# Editing a minibinder against a DUF928 protein

The target is a DUF928 domain-containing protein from Nostocales.

Target sequence: MRSRLQKIQFTLAISWTFFNFQTLAAPPPLQKVGQAGNSFFVAPPPPPDIGEPGQRSQAGSRGCGTDMSKPVTLVSSKQLTALVPIYSGSQLVFGTTIAERPRFFFYVPYSSASTYGEFVLEEAQNQTIYKTLLTETPGVVNISLPSKAAPLEIGKQYRWYFNIYCKKDNQIIGNVEGYVKREQLNSNLKTQLEKATLSQRVTLYRTNGIWYEALNTASELRRTNSQDKSWAGLLQAVGLNDLVNEPKVDCCALENQ

Starting binder sequence: MIKFTMPEKKMLKAMQRHLGYAGEDYIEALKNGTEEERKEAFKLFSNAAKNLIEFLEEKEAEA

Every structure and binding outcome described here is predicted by computation rather than measured.

1. The first mutant makes the edit K10F in helix 1 of the starting binder, the initial reference. K10 forms salt bridges with target E52 and E177, hydrogen-bonds to the target's P53 backbone and lies near target R159. Predicted affinity rises, and the mutant becomes the reference. F10 rests on target P53, G54, Q55 and E177, while binder E58 loses its salt bridge to target R62. Nonpolar packing and relief of repulsion from R159 probably outweigh the lost charge pairs.

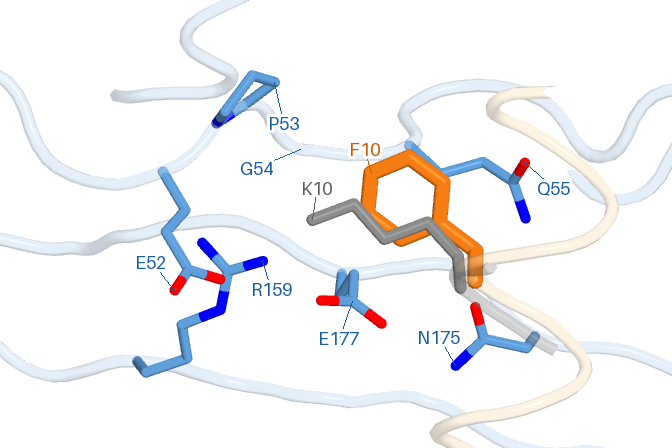
K10F beside target E52, Q55, R159 and E177, with the old side chain gray, the new one orange and target residues blue. Here and below, any dashes link polar atoms that lie close in one sampled model; some don't hold up in repeat predictions, and the text doesn't count them.

2. This mutant combines M6R, F10H and N47F. M6 has no stable partner, F10 covers target P53 to Q55 and E177, and N47 in helix 2 grazes target D169. Predicted affinity falls sharply, and the reference stands. No reliable binding pose emerges. Polar histidine may replace phenylalanine poorly, although the other edits could contribute.

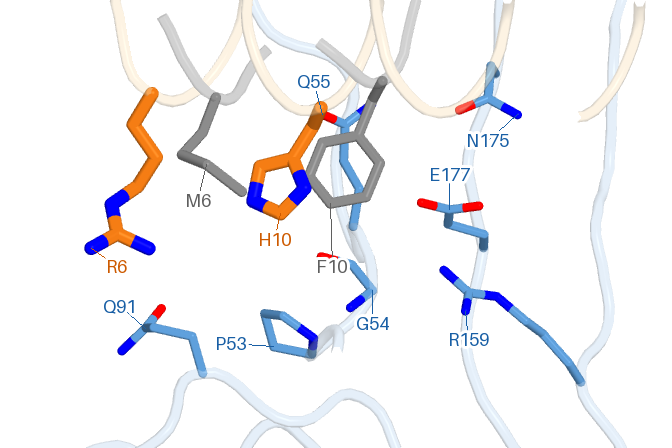
F10H and M6R, with target residues including Q55, Q91 and E177.

3. Q16L changes a helix 1 residue that makes no lasting target contact. The edit is predicted to be neutral and is not kept. The binder shifts, but L16 also finds no partner, which probably explains the indifference.

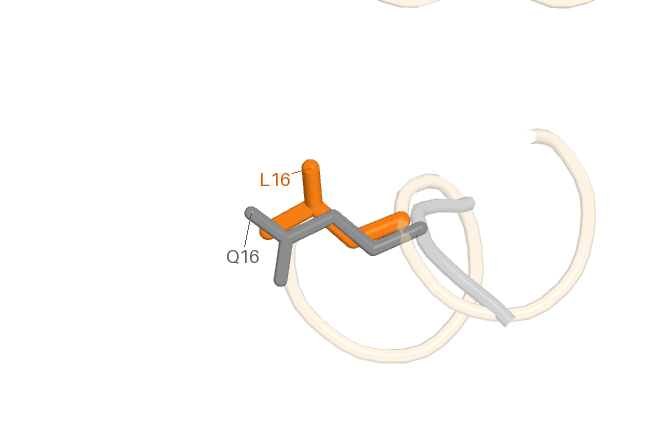
Q16L, with no target residue near enough to draw.

4. A22F enlarges another helix 1 residue without a stable partner. The mutant comes out behind in the prediction and is set aside. It cannot be placed reliably on the target, so contacts offer no explanation; the ring may not fit among its present neighbors.

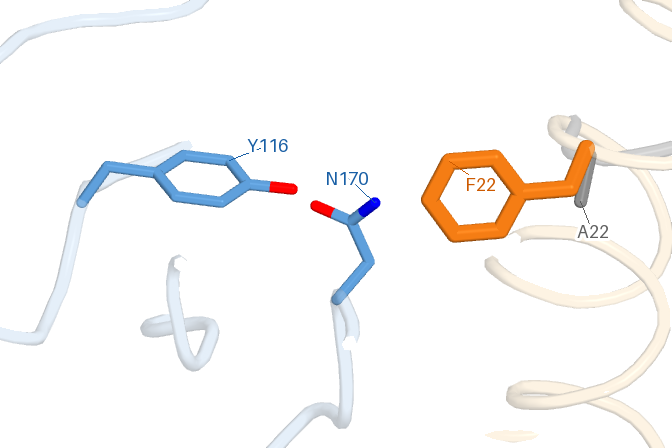
A22F overlaid on the reference pose, near target Y116 and N170.

5. F10Y, R17P and L44E are made together. F10 lies against target P53 to Q55, R17 touches target Y161 and pairs with target E177, and L44 meets target N170. Predicted affinity is much lower, and the edits are dropped. The pose is unresolved. Proline probably distorts helix 1 besides removing a salt bridge, but its effect is not isolated.

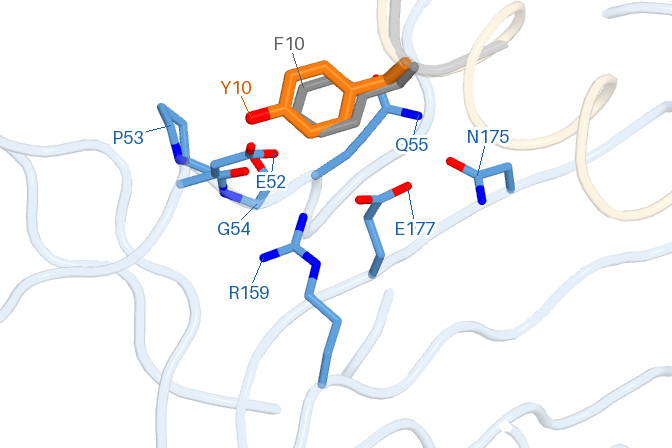
F10Y overlaid on the reference pose, near target P53, G54, Q55 and E177.

6. The next edits are R17V, L44E and N51L. R17 engages target Y161 and E177, L44 touches target N170, and N51 hydrogen-bonds to target R62 and Q171. The set is predicted to be strongly deleterious and is discarded. No dependable pose results. Valine and leucine cannot reproduce the polar bonds, and E44 may be repelled by target D169.

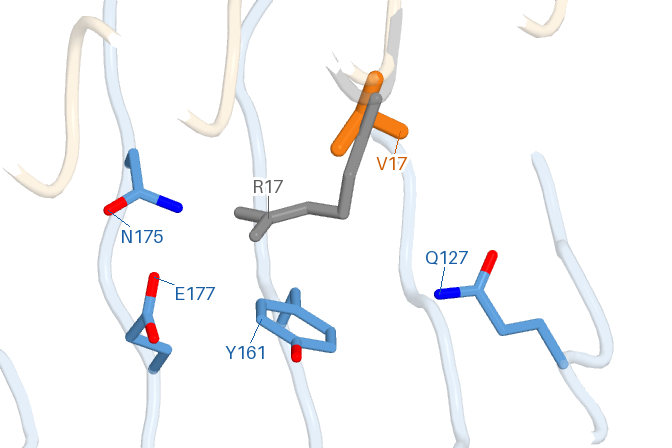
R17V overlaid on the reference pose, near target Y161 and E177.

7. This mutant carries H18T, A22F and L44R. H18 hydrogen-bonds to target Y165 and the backbone of target N170, A22 has no partner, and L44 rests on that same N170. Predicted affinity rises greatly, giving a new reference. In a shifted pose, T18 keeps the Y165 hydrogen bond, F22 lies against Y165 and N170, and R44 still meets N170. Since A22F alone is unfavorable, its effect appears to depend on context: perhaps the smaller threonine lets the ring settle against the target's tyrosine.

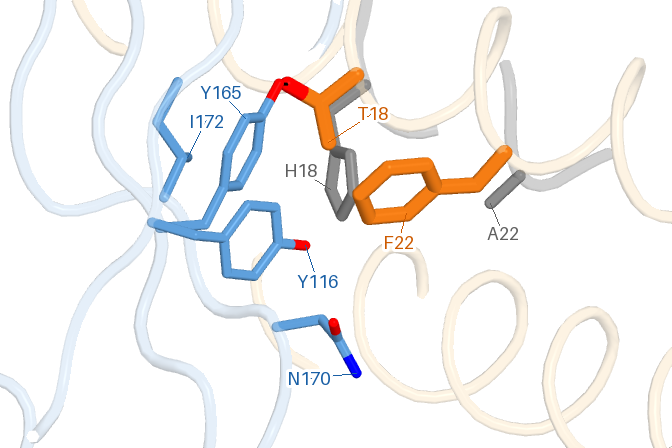
H18T and A22F, with target Y116, Y165, N170 and I172.

8. A14V, Y21F and F22I all alter helix 1. A14 touches target N175, Y21 covers target V120 and I129, and F22 meets target Y165 and N170. The mutant comes out far behind in the prediction and is not retained. Its placement is uncertain. Valine may crowd N175, isoleucine lacks a flat face for Y165, and the Y21 hydroxyl may also matter.

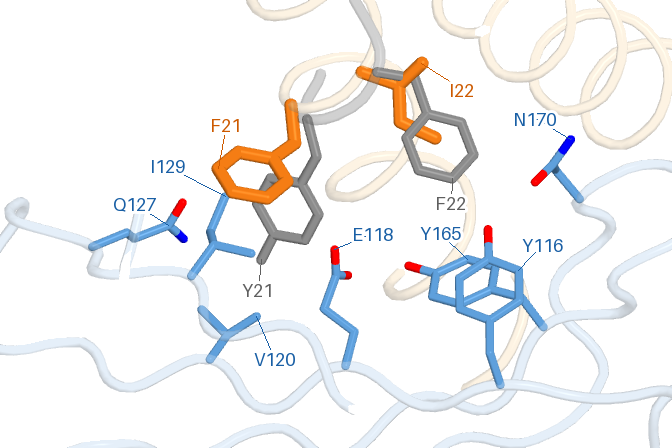
Y21F and F22I overlaid on the reference pose, near target V120, I129 and Y165.

9. E36K reverses a charge on helix 2, at a position with no persistent target contact. Predicted affinity is essentially unchanged, and the reference keeps E36. Although the pose moves, K36 gains no partner, so charge here seems to matter little.

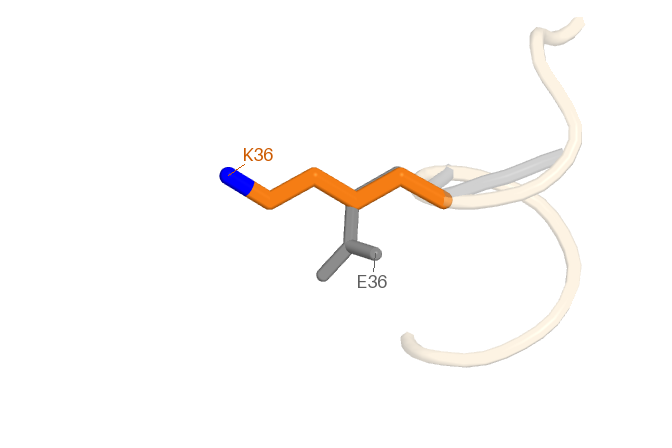
E36K with the old binder overlaid on the new pose and no target residue within drawing range.

10. T18H, F22S and R44I come next. T18 hydrogen-bonds to target Y165, F22 lies against target Y165 and N170, and R44 touches the latter. Predicted affinity falls steeply, and the reference holds. H18 still touches Y165 but without the hydrogen bond, I44 meets N170, and S22 has no partner. As the binder shifts, its K13 replaces R17 in pairing with target E177, M11 gains target I172, and Y21 leaves target V120. Poorer anchoring around Y165 is a plausible cause.

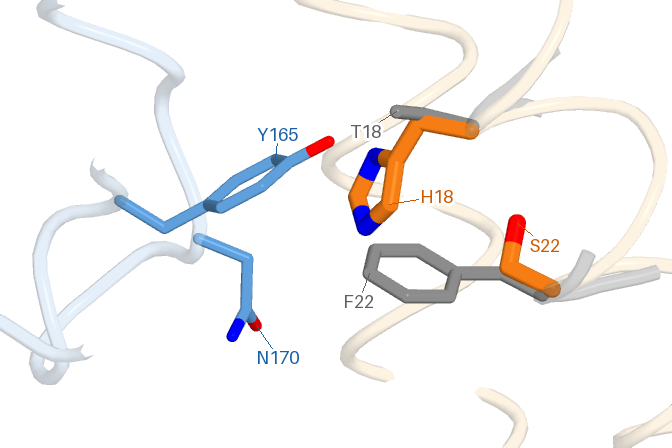
T18H and F22S near target Y165 and N170, with the old binder overlaid on the new pose.

11. E40A, R44F and E58R all lie in helix 2. E40 has no regular partner, R44 touches target N170, and E58 pairs with target R62 in this reference. The combination is predicted to be highly deleterious and is dropped. No trustworthy pose is found. R58 might repel R62, or the bulky F44 might fit poorly against the target's loop.

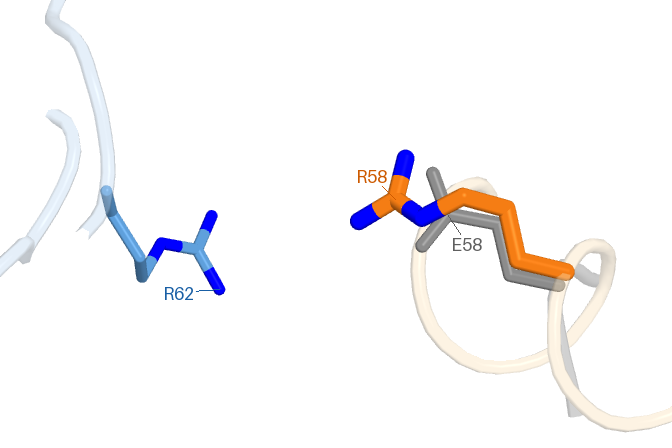
E58R beside target R62.

12. This mutant has M6Y, T18V and K43Q. Of the old residues, only T18 consistently contacts the target, at Y165. Predicted affinity is far lower, so no edit is kept. In the shifted complex, Y6 reaches target P28, V18 touches target Y165 and I172, and binder K13 approaches the like-charged target R159. Valine resembles threonine in shape but lacks its hydroxyl, which makes the lost hydrogen bond a likely, though unproven, cause.

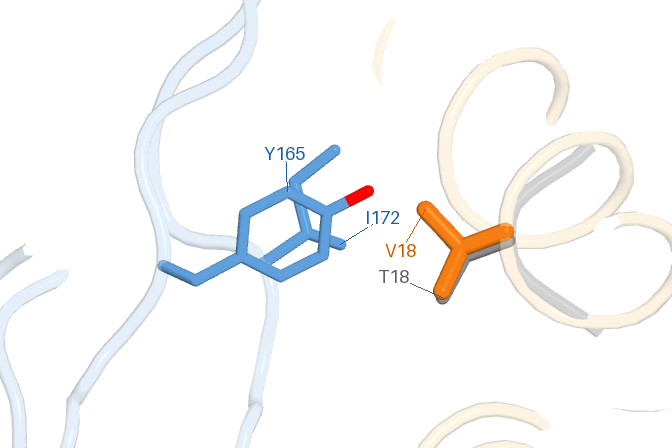
T18V near target Y165 and I172, with the old binder overlaid on the new pose.

13. F10L, Q16L and E24D are combined. F10 now rests on target G54, Q55 and E177, whereas Q16 and E24 have no lasting partners. The set is predicted to be beneficial and becomes the reference. L10 touches only Q55, and L16 and D24 remain free. The binder shifts: M11 meets target I172, K13 pairs with target E52, and N47 hydrogen-bonds to target N170, which F22 leaves. The gain may come from this repositioning, with no single edit clearly responsible.

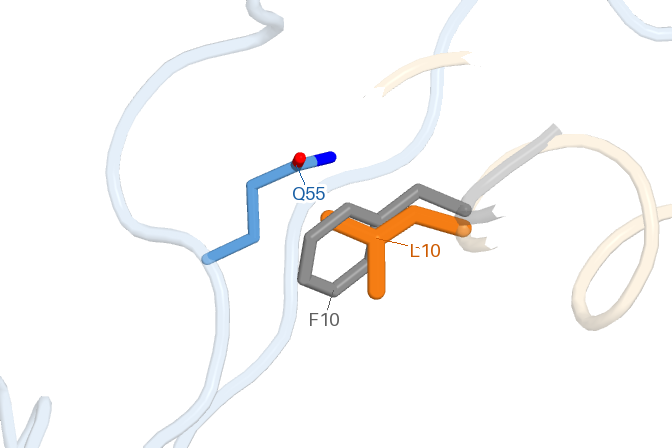
F10L beside target Q55, with the old binder overlaid on the new pose.

14. The edits here are L10E, M15L and D24L. L10 touches target Q55, M15 brushes target I172, and D24 has no partner. Predicted affinity falls a long way, leaving the reference in place. The mutant finds no well-defined pose. Glutamate at position 10 may be repelled by target E52 and E177.

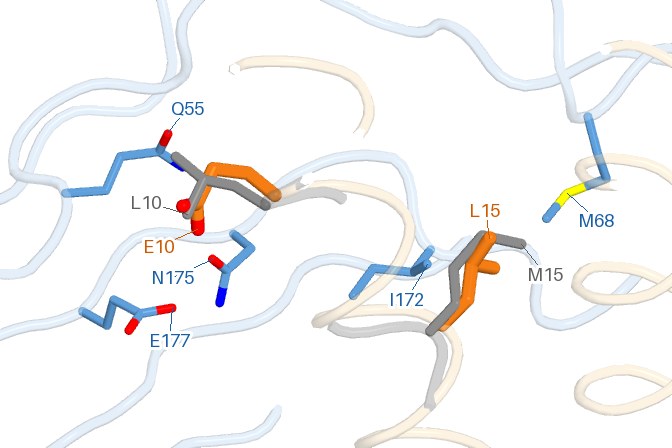
L10E and M15L overlaid on the reference pose, near target Q55, I172 and E177.

15. L10N, K13R and K43E follow. L10 meets target Q55, K13 pairs with target E52, and K43 grazes target N170. The mutant comes out well behind in the prediction and is discarded. N10 hydrogen-bonds to Q55 and R13 keeps the salt bridge, but E43 has no partner. Elsewhere, binder N47 loses N170, and binder D25 loses a salt bridge to target K131. The new hydrogen bond apparently cannot offset these losses.

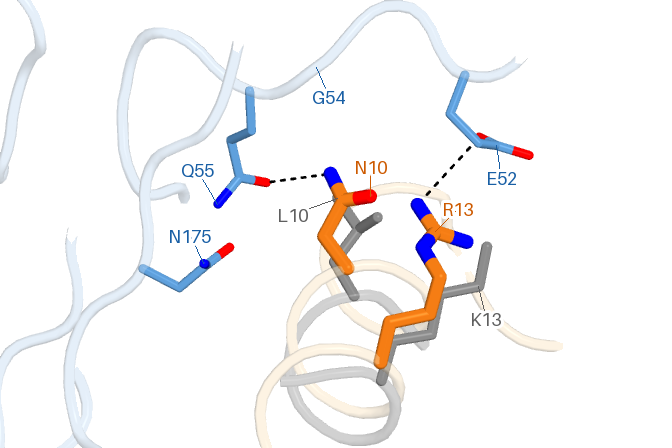
L10N and K13R, with target E52, G54, Q55 and N175.

16. This mutant contains F22Y, N47M and E58S. F22 rests on target Y165, N47 touches target D169 and hydrogen-bonds to target N170, and E58 is now unpaired. Predicted affinity is much lower, and the reference stays. The binding geometry is uncertain. Methionine cannot replace the amide's hydrogen bond, and the added hydroxyl at position 22 may be hard to accommodate.

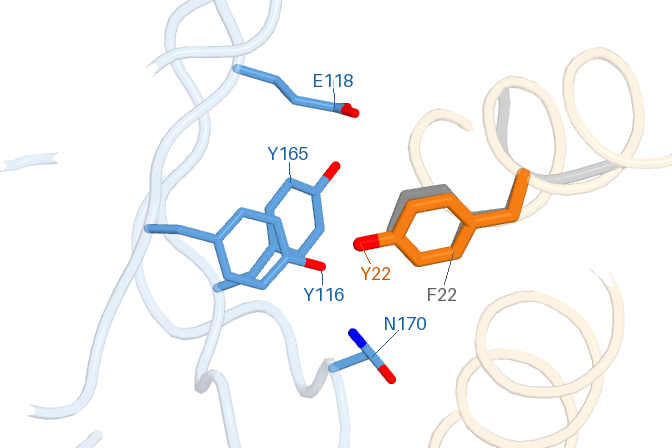
F22Y overlaid on the reference pose, near target Y116, E118 and Y165.

17. M6K, F22P and K43E are made together. M6 is free, F22 contacts target Y165, and K43 lightly touches target N170. The edits are predicted to be strongly deleterious and are not kept. No convincing pose appears. Proline removes the aromatic ring and probably disturbs the helix, although K43E, shared with mutant 15, may also contribute.

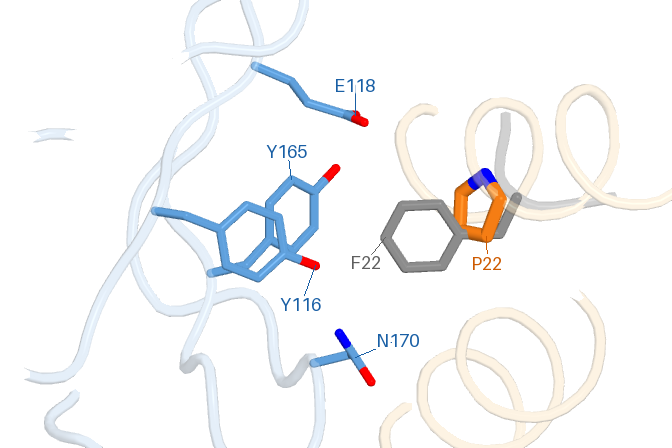
F22P overlaid on the reference pose, near target Y116, Y165 and N170.

18. This mutant joins R17L, F22I and E54M. R17 engages target Y161 and E177, F22 lies on target Y165, and E54 has no stable partner. Predicted affinity falls sharply, and the reference is retained. The pose is again unresolved. Losing both the salt bridge and the aromatic packing is a reasonable explanation, but their shares cannot be separated.

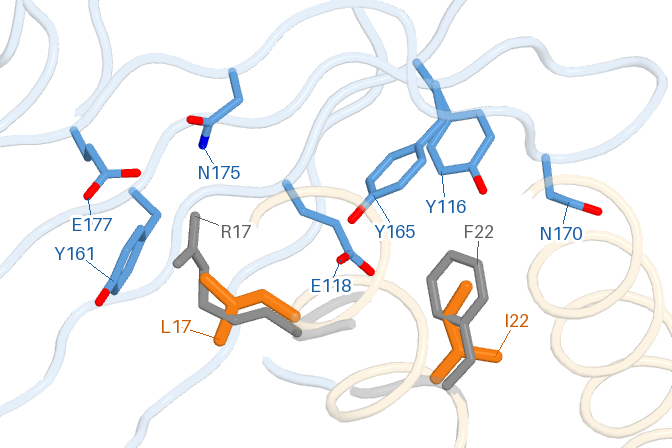
R17L and F22I overlaid on the reference pose, near target Y161, Y165 and E177.

The best design is mutant 13, which differs from the start by K10L, Q16L, H18T, A22F, E24D and L44R. Its predicted affinity is far higher than the starting binder's, and its interface is modelled with confidence.

Final binder sequence: MIKFTMPEKLMLKAMLRTLGYFGDDYIEALKNGTEEERKEAFKRFSNAAKNLIEFLEEKEAEA

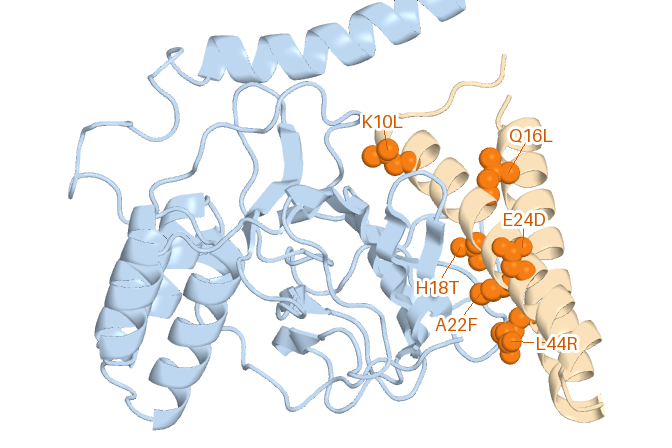
The final complex, with the target pale blue, the binder pale orange and side chains that differ from the start as orange spheres.

The predictions favor a binder whose helix 1 carries most of the interface. Target Y165 is best served by a small hydrogen-bonding residue at binder position 18 together with phenylalanine at 22. Position 10 favors a nonpolar side chain, leucine or phenylalanine, against target Q55. The favored design also keeps R17 for target Y161 and E177, Y21 over target V120 and I129, a small A14 against target N175, and M11 on target I172. K13 and D25 complement the charges of target E52 and K131. On helix 2, polar R44, N47 and N51 hold the target's loop from D169 to Q171.

The predictions disfavor proline in helix 1, charged or polar residues at position 10, and replacement of R17, T18, F22 or the asparagines at 47 and 51. Most of these preferences are inferred from combined edits, so they describe side chains that work together more securely than the value of any one alone.